# A helical minibinder against a Brevibacillus LysM domain-containing protein

The starting design was a 68-residue minibinder whose two helices lay along a helical stretch of its target, a LysM domain-containing protein from Brevibacillus. Every structure and binding outcome here was predicted from a modeled interface, and none was measured.

Target sequence: MNYTVRAGDTLNSIAARFGVPVQELIRVNNIAYPYYIYVGQNLYIPVSTTPAPTSDVERRLTRVENRVDALRDDYTKLDDRVDRLETRMNRLEARVTRLERIVPAPPPTPTVRPTPRPTATPRPR

Starting binder sequence: QKEEERLIRTTNDLEDEIDELEAEVDAAERNNGKGLRPLVRKFYRQKRKFYRLRRRLARARAKRDALQ

Predicted structure:
């Protein structure tokens, strides 16, 4: 876990807040004697250094959370594809509209005369 | 999920149809708009299919978020 030092933070107060040993916080961040930190410094917080037994419930909750995150990522990727497809369609519409301006508008067609029906549009495959 | 797989397939199909439309528009641009009328009808048909897909996707995402 990453944490940015705020005004008034000390290594001891940060360690206490996150429930980690201060010696581990010093060790993993390679903080040299005399152990000064400064506002805006980025620290890695070793929140998992205690060898306490992790309950099976916590492991199962982490697995479920990871699976939910993966499913959300799949929908995010699909949403990005659809957004890009919309951009392509908008650009294509502009090209089609430009082509329509080249072809003169046909005169109004009276609707009272029977005409042979045009061939039906082929079904898409 | 089954709905997600159907949305992916529909998106793939629309991408293929837009590829074809792009090629048909390229050809029409080279031929001064020859064959433009059926091309325009085909384009707006695919545009309608696209917005149905977009609504289905939005509903599927909202349903997914509600089930957490």
């Amino acid at each position: 876990m990453n944490y940015t030092v705020r005004a008034g933070d000390t290594l001891n107060s940060i360690a206490a807040r996150f429930g980690v040993p201060v010696q581990e916080l010093i060790r993993v961040n390679n903080i040299a004697y005399p152990y000064y930190i400064y506002v805006g410094q980025n620290l890695y917080i070793p929140v998992s250094t205690t060898p306490a037994p992790t309950s099976d419930v916590e492991r199962r909750l982490t697995r479920v959370e990871n699976r939910v995150d993966a499913l959300r990522d799949d929908y995010t990727k699909l949403d990005d594809r659809v957004d890009r497809l919309e951009t392509r369609m908008n650009r294509l519409e502009a090209r089609v509209t430009r082509l329509e301006r080249i072809v003169p508008a046909p005169p109004p067609t009276p609707t009272v005369r029977p005409t042979p029906r045009p061939t039906a549009t082929p079904r898409p495959r | 999920q089954k709905e997600e797989e159907r949305l992916i397939r529909t998106t793939n199909d629309l991408e293929d149809e837009i590829d074809e439309l792009e090629a048909e528009v390229d050809a029409a641009e080279r031929n001064n708009g020859k064959g433009l009328r059926p091309l325009v009808r085909k384009f707006y048909r695919q545009k309608r299919k696209f917005y149905r897909l977009r609504r289905r996707l939005a509903r599927a995402r909202a349903k997914r978020d509600a089930l957490q």

Binder helix 1 ran along the target from Y75 to L99, and helix 2 ran back in the opposite direction. Together they covered a largely hydrophobic stripe formed by target Y75, L78, V82, L85, M89, L92, V96 and L99. On one flank, acidic residues of helix 1 paired with target R81, R88 and R95. On the other, basic residues of helix 2 paired with target D79, D83, E86 and E93. Each candidate was made from, and compared with, the best design so far, called the parent.

## L21H, E22P and L57A

The predicted verdict on L21H, E22P and L57A was a large loss. In the parent, L21 and E22 touched target L92, E22 paired with target R88, and L57 nestled among target Y75, L78, D79 and V82. The candidate could not be placed reliably. Proline may have disrupted helix 1, while histidine added polarity and alanine removed bulk, but their effects could not be separated.

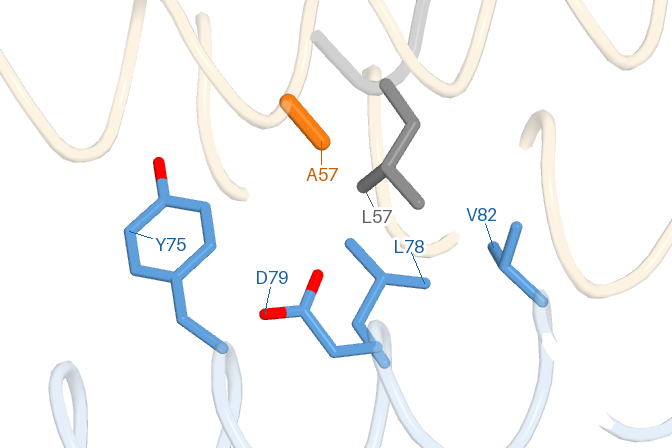
Binder L57A beside target Y75, L78, D79 and V82, with the old side chain gray, the new one orange and target residues blue. These views use one predicted model apiece and draw its polar contacts as dashes; only those that persist from model to model count as bonds in the text.

## R64F

For R64F, the call was better predicted binding. Near the end of helix 2, arginine had rested against target L71 and Y75. Phenylalanine kept both and added target V68 and R72, while binder E4 gained packing against target L71 and D74. An uncharged ring probably suited this end of the hydrophobic stripe better. R64F was carried forward.

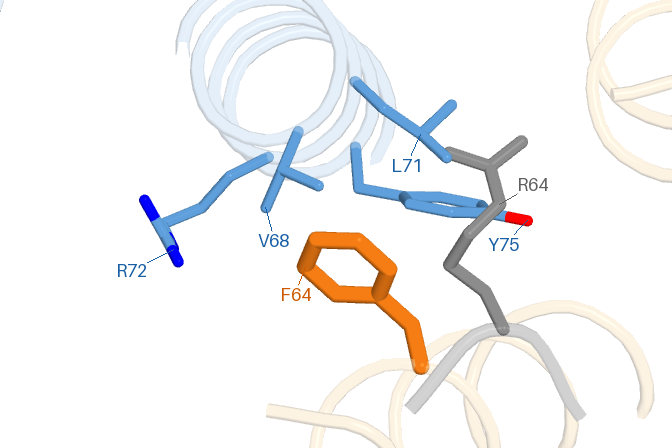
Binder R64F with target V68, L71, R72 and Y75.

## L14F, I18Y and R61S

As a result of L14F, I18Y and R61S, predicted affinity fell sharply. L14 had only grazed target L85, I18 had sat against target L85, R88 and M89, and R61 had engaged target Y75, T76 and D79. No dependable arrangement emerged for the candidate. Crowding by the two rings and loss of the arginine's contacts were both plausible causes.

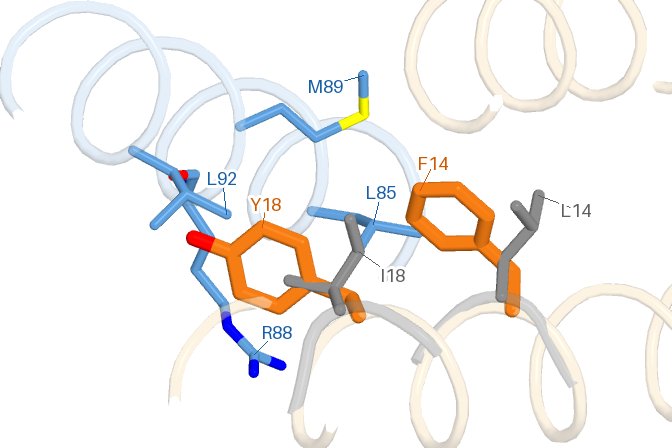
Binder I18Y and L14F, overlaid on the parent's pose, with target L85, R88, M89 and L92.

## E29M

Following E29M, the modeled complex was far less stable. This position, late in helix 1, kept its contact with target L99 but lost its salt bridge to target R95. Binder T11 and I18 also lost packing against target R81 and R88, respectively. In this parent, the glutamate may have helped to seat helix 1, although the contacts did not establish that the bridge itself was required.

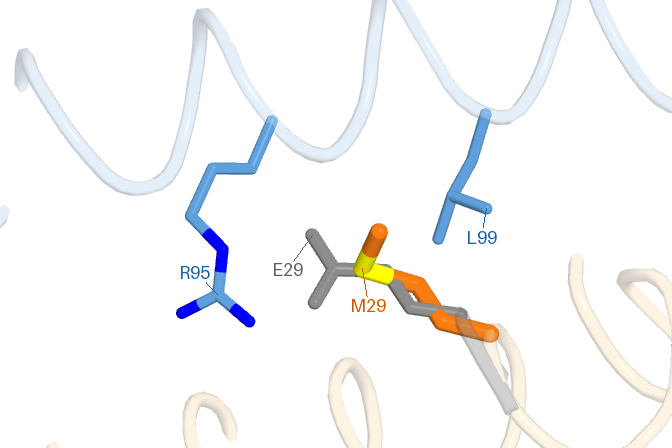
Binder E29M with target R95 and L99, the parent overlaid on the candidate's pose.

## E4K

Our model estimated that E4K greatly diminished binding. Early in helix 1, glutamate had sat close to the like charge of target D74. Lysine formed a salt bridge there and kept the packing against target L71 and D74. That looked favorable, so the contacts did not explain the result.

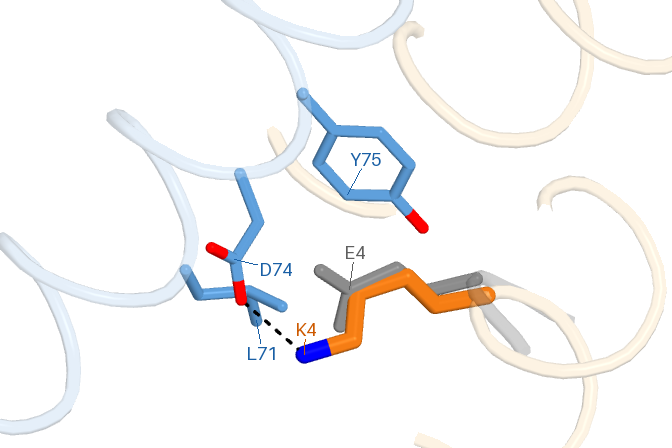
Binder E4K with target L71, D74 and Y75.

## F43H

F43H drew a verdict of a large predicted loss. The helix 2 phenylalanine had lain against target L92 and E93, and with histidine the binder's placement became uncertain. A smaller, more polar ring probably made a poor cover for this part of the stripe.

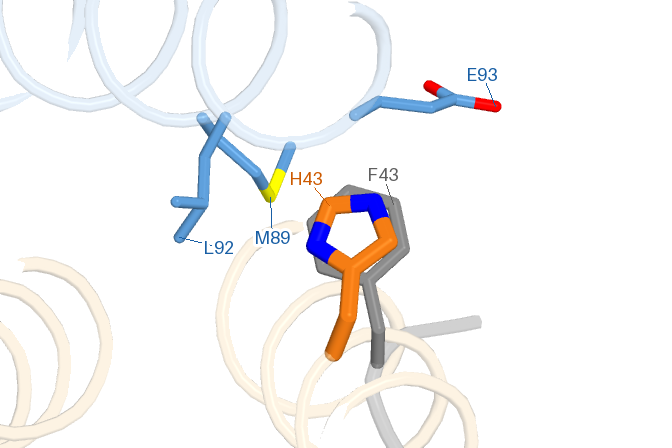
Binder F43H with target M89, L92 and E93.

## F43G

The call on F43G was far worse predicted binding. Glycine removed the side chain that had met target L92 and E93, and again no reliable complex was obtained. Glycine can also loosen a helix, but the simplest reading of both substitutions was that position 43 needed hydrophobic bulk.

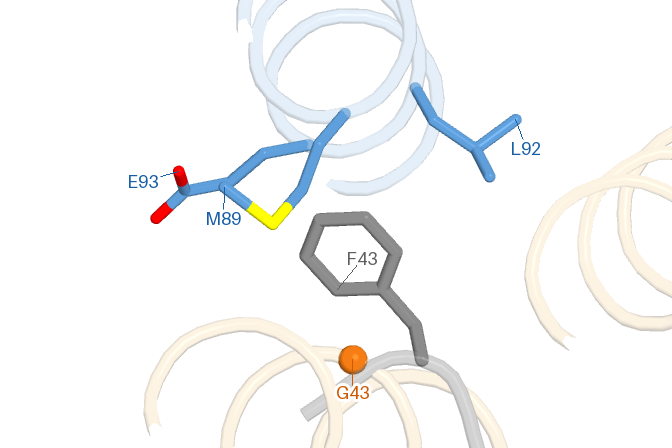
Binder F43G with target M89, L92 and E93.

## Q1S

With Q1S, predicted affinity increased. The binder's first residue went from brushing target R67 to brushing target Y75, and distant binder Y44 gained packing against target E93. Such marginal contacts at the terminus offered no clear explanation. Q1S joined R64F in the parent.

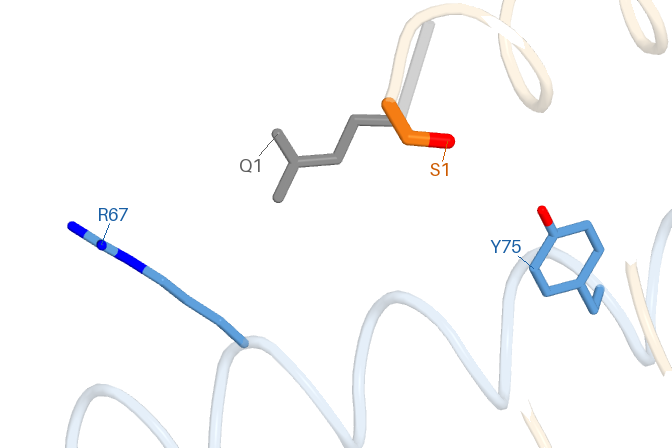
Binder Q1S with target R67 and Y75.

## G33I, L57I and R61T

After G33I, L57I and R61T, the complex was predicted to be much less stable. In the connecting loop, I33 made firmer contact with target V103 than glycine had. However, I57 kept only target L78 and V82, giving up Y75 and D79. T61 lost the hydrogen bond to target T76 and the salt bridge to D79, and scarcely reached Y75. Binder Q68 also lost its hydrogen bond to target R72. Together, these changes probably loosened the end of helix 2.

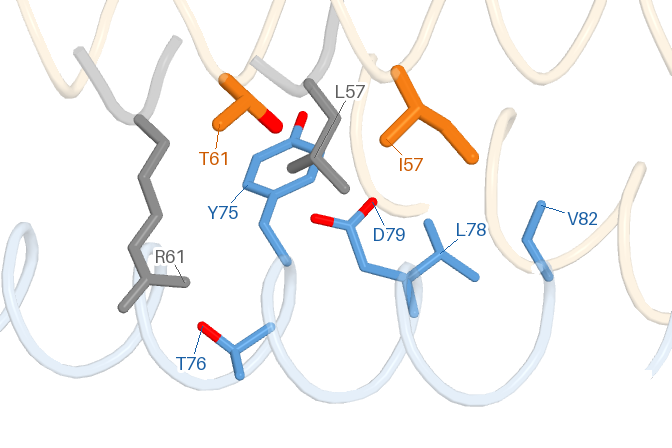
Binder L57I and R61T with target Y75, T76, L78, D79 and V82.

## N12W, E15I and R54I

The model estimated that N12W, E15I and R54I weakened binding severely. N12 had hydrogen-bonded to target R81, E15 had formed a salt bridge with it, and R54 had bridged to target D83 and E86. The replacements only packed, against target R81, L85 and V82, respectively. Stripping polar partners from both flanks likely cost more than the hydrophobic contact returned.

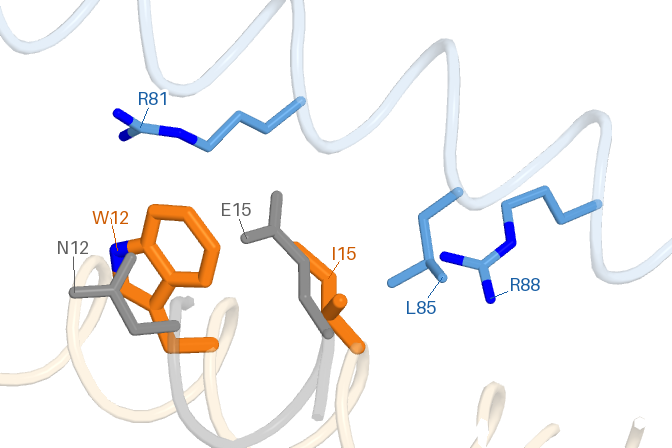
Binder E15I and N12W with target R81, L85 and R88.

## I8K, D19E and Q68D

The predicted verdict on I8K, D19E and Q68D was neutral. K8 stayed against target L78 and added a salt bridge to D74, while binder D68 turned a hydrogen bond with target R72 into a salt bridge. In exchange, E19 lost the bridge to target R88, and binder L21 came away from target L92. Gains and losses may have canceled, and the parent was kept.

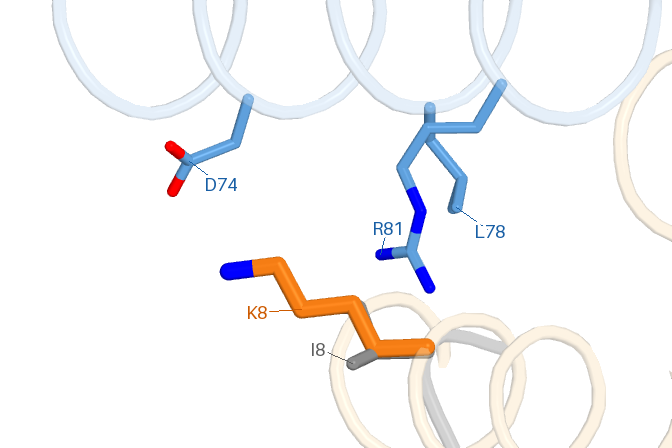
Binder I8K with target D74, L78 and R81.

## E4L, E22R and Q46F

For E4L, E22R and Q46F, the computed call was better binding. L4 lay against target D74 and Y75 without the former charge repulsion. R22 kept target L92 but gave up the salt bridge to R88. On helix 2, F46 reached target L85 and M89, where glutamine had made no lasting contact.

Elsewhere, binder L14 and Y51 gained packing, while L21, V40 and Y44 lost some. Fuller cover of the stripe and relief of the repulsion were plausible reasons for the gain, but no substitution was tested alone. All three were carried forward.

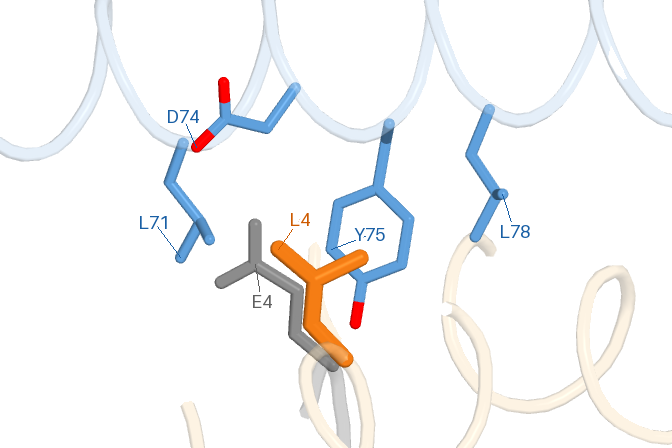
Binder E4L with target L71, D74, Y75 and L78.

## L36V

With L36V, predicted affinity held about level. At the start of helix 2, the shorter valine kept target L99 and V103 but lost E100, while binder V40 regained target V96. The position seemed to tolerate a smaller hydrophobic residue, though the parent retained leucine.

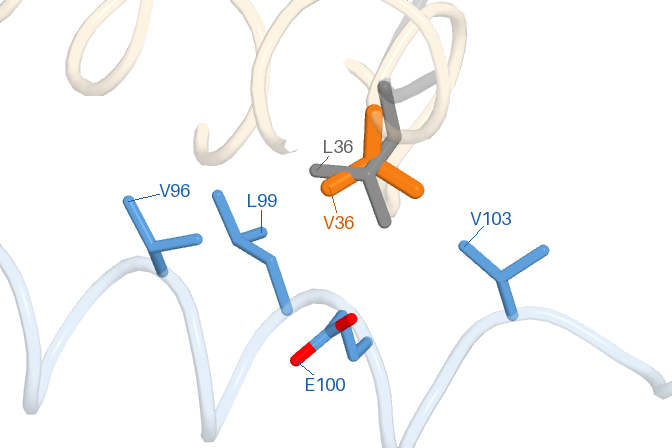
Binder L36V with target V96, L99, E100 and V103.

## S1E

Following S1E, the modeled complex was much less stable. Serine had skimmed target L71 and Y75, and glutamate made equally faint contact with target R67 and L71. Far away, binder Y44 lost its hydrogen bond to target E93. As with Q1S, the local contacts did not account for the outcome.

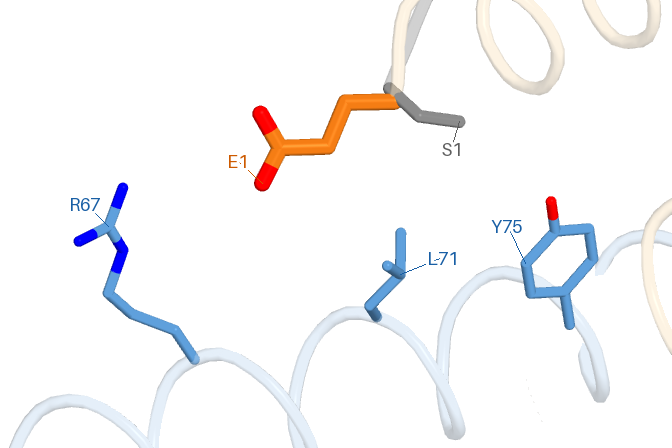
Binder S1E with target R67, L71 and Y75.

## I8F

Our model estimated that I8F left binding essentially unchanged. The ring kept isoleucine's contact with target L78 and added D74, and binder L7 also reached target L78. Extra bulk here apparently offered little, and the substitution was not kept.

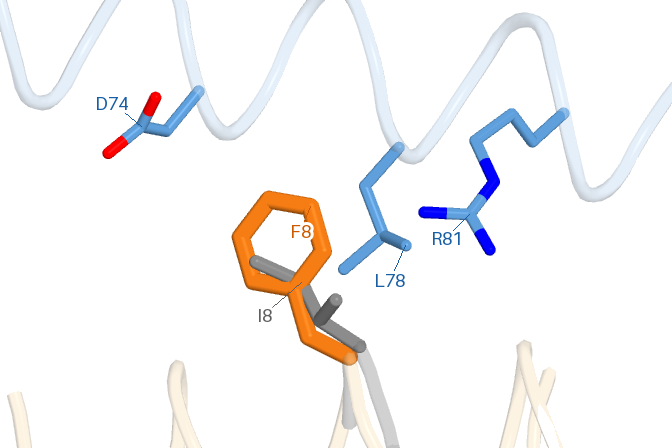
Binder I8F with target D74, L78 and R81.

## R61W

R61W received a neutral predicted verdict. Tryptophan gave up the hydrogen bond to target T76 and the salt bridge to D79, but lay across both residues and Y75. Binder Q68 lost its hydrogen bond to target R72. Broad packing may have compensated for the polar contacts, as the short serine and threonine in earlier combinations perhaps could not. The parent kept arginine.

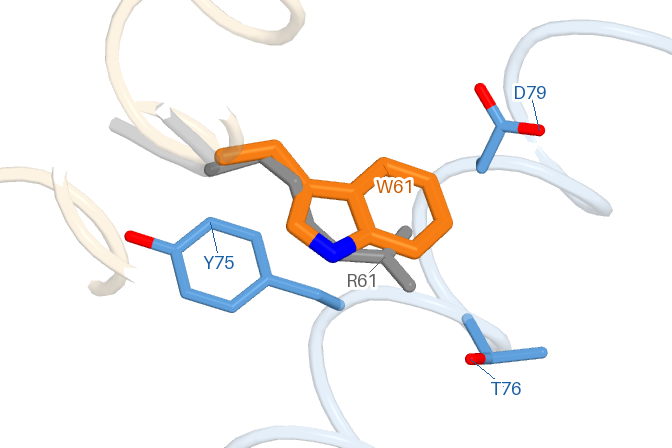
Binder R61W with target Y75, T76 and D79.

## N12D, D26E and E29K

The call on N12D, D26E and E29K was no real difference in predicted binding. D12 replaced a hydrogen bond to target R81 with a salt bridge, and E26 preserved the bridge to target R95. K29 lost its own bridge to R95 but still touched target L99, while binder V25 shifted from target R95 to V96. Unlike with E29M, losing E29 was tolerated, perhaps because of the accompanying substitutions or the changed parent. None was carried forward.

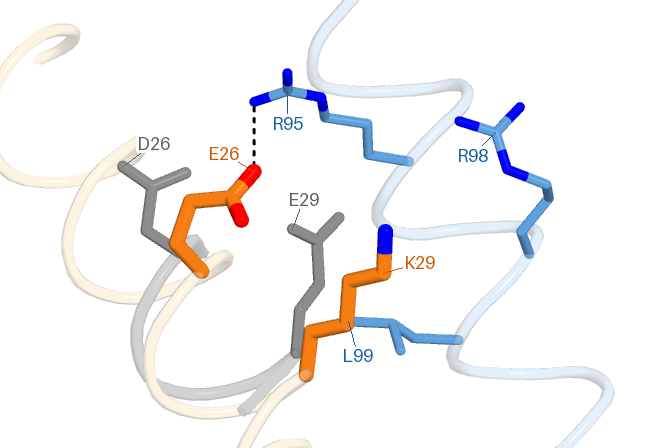
Binder E29K and D26E with target R95, R98 and L99.

## E15W, L36V and F50L

After E15W, L36V and F50L, expected affinity stayed about the same. W15 gave up the salt bridge to target R81 and lay against R84, L85 and R88. V36 again lost target E100, and L50 lost target V82 while keeping L85, E86 and M89. New packing by binder A28, F43 and R54, the last against target V82, may have offset these losses. The parent was retained.

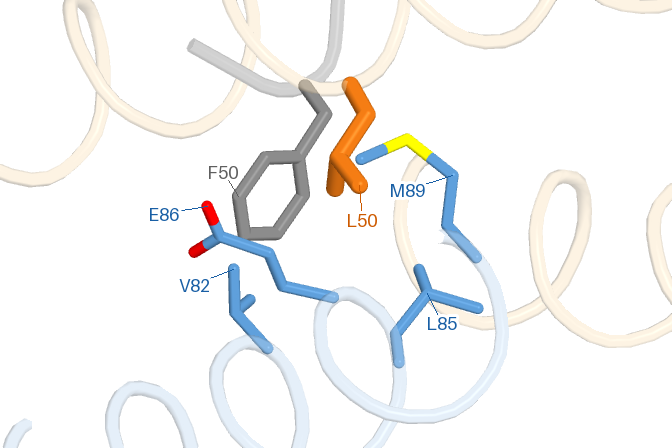
Binder F50L with target V82, L85, E86 and M89.

## The design with Q1S, E4L, E22R, Q46F and R64F

The best design overall carried these five substitutions. It was predicted to bind far better than the start, and its interface was modeled with confidence.

Final binder sequence: SKELERLIRTTNDLEDEIDELRAEVDAAERNNGKGLRPLVRKFYRFKRKFYRLRRRLARARAKFDALQ

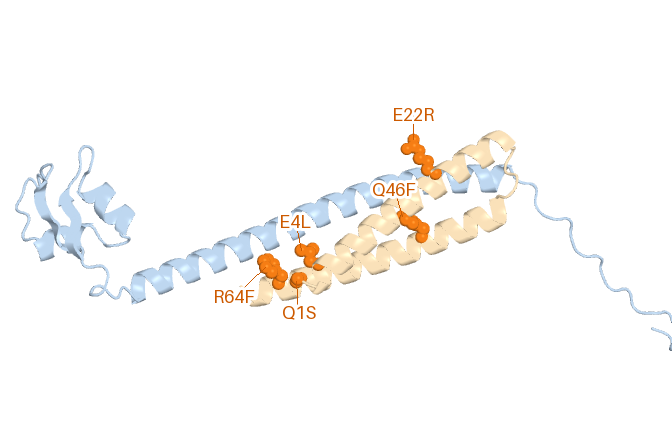
The whole final complex, with the target pale blue, the binder pale orange and side chains that differ from the start as orange spheres.

## What this target wants from a binder

The predictions favored hydrophobic cover along the target's stripe. Binder I18, F43, F46 and F50 covered the middle, around target L85, M89 and L92, while L57 and F64 flanked target Y75. Single substitutions supported phenylalanine at positions 43 and 64, whereas F46 and L4 were favored only within a group. Positions 8 and 36 accepted other hydrophobic residues, position 50 accepted leucine in combination, and position 61 did about equally well with arginine or tryptophan.

The favored design also kept its charged flanks. Acidic E15, D19, D26 and E29 faced the target's arginines, and basic K47, R54 and R61 faced its acidic residues. Individual salt bridges could sometimes be traded away, but replacing polar partners on both flanks at once fared badly.

The predictions argued against histidine or glycine at binder position 43, methionine at 29 and lysine at 4. They also disfavored combinations that put proline in helix 1, placed rings at both 14 and 18, or replaced L57. At position 1 they preferred serine to glutamine or glutamate, for reasons the contacts did not reveal.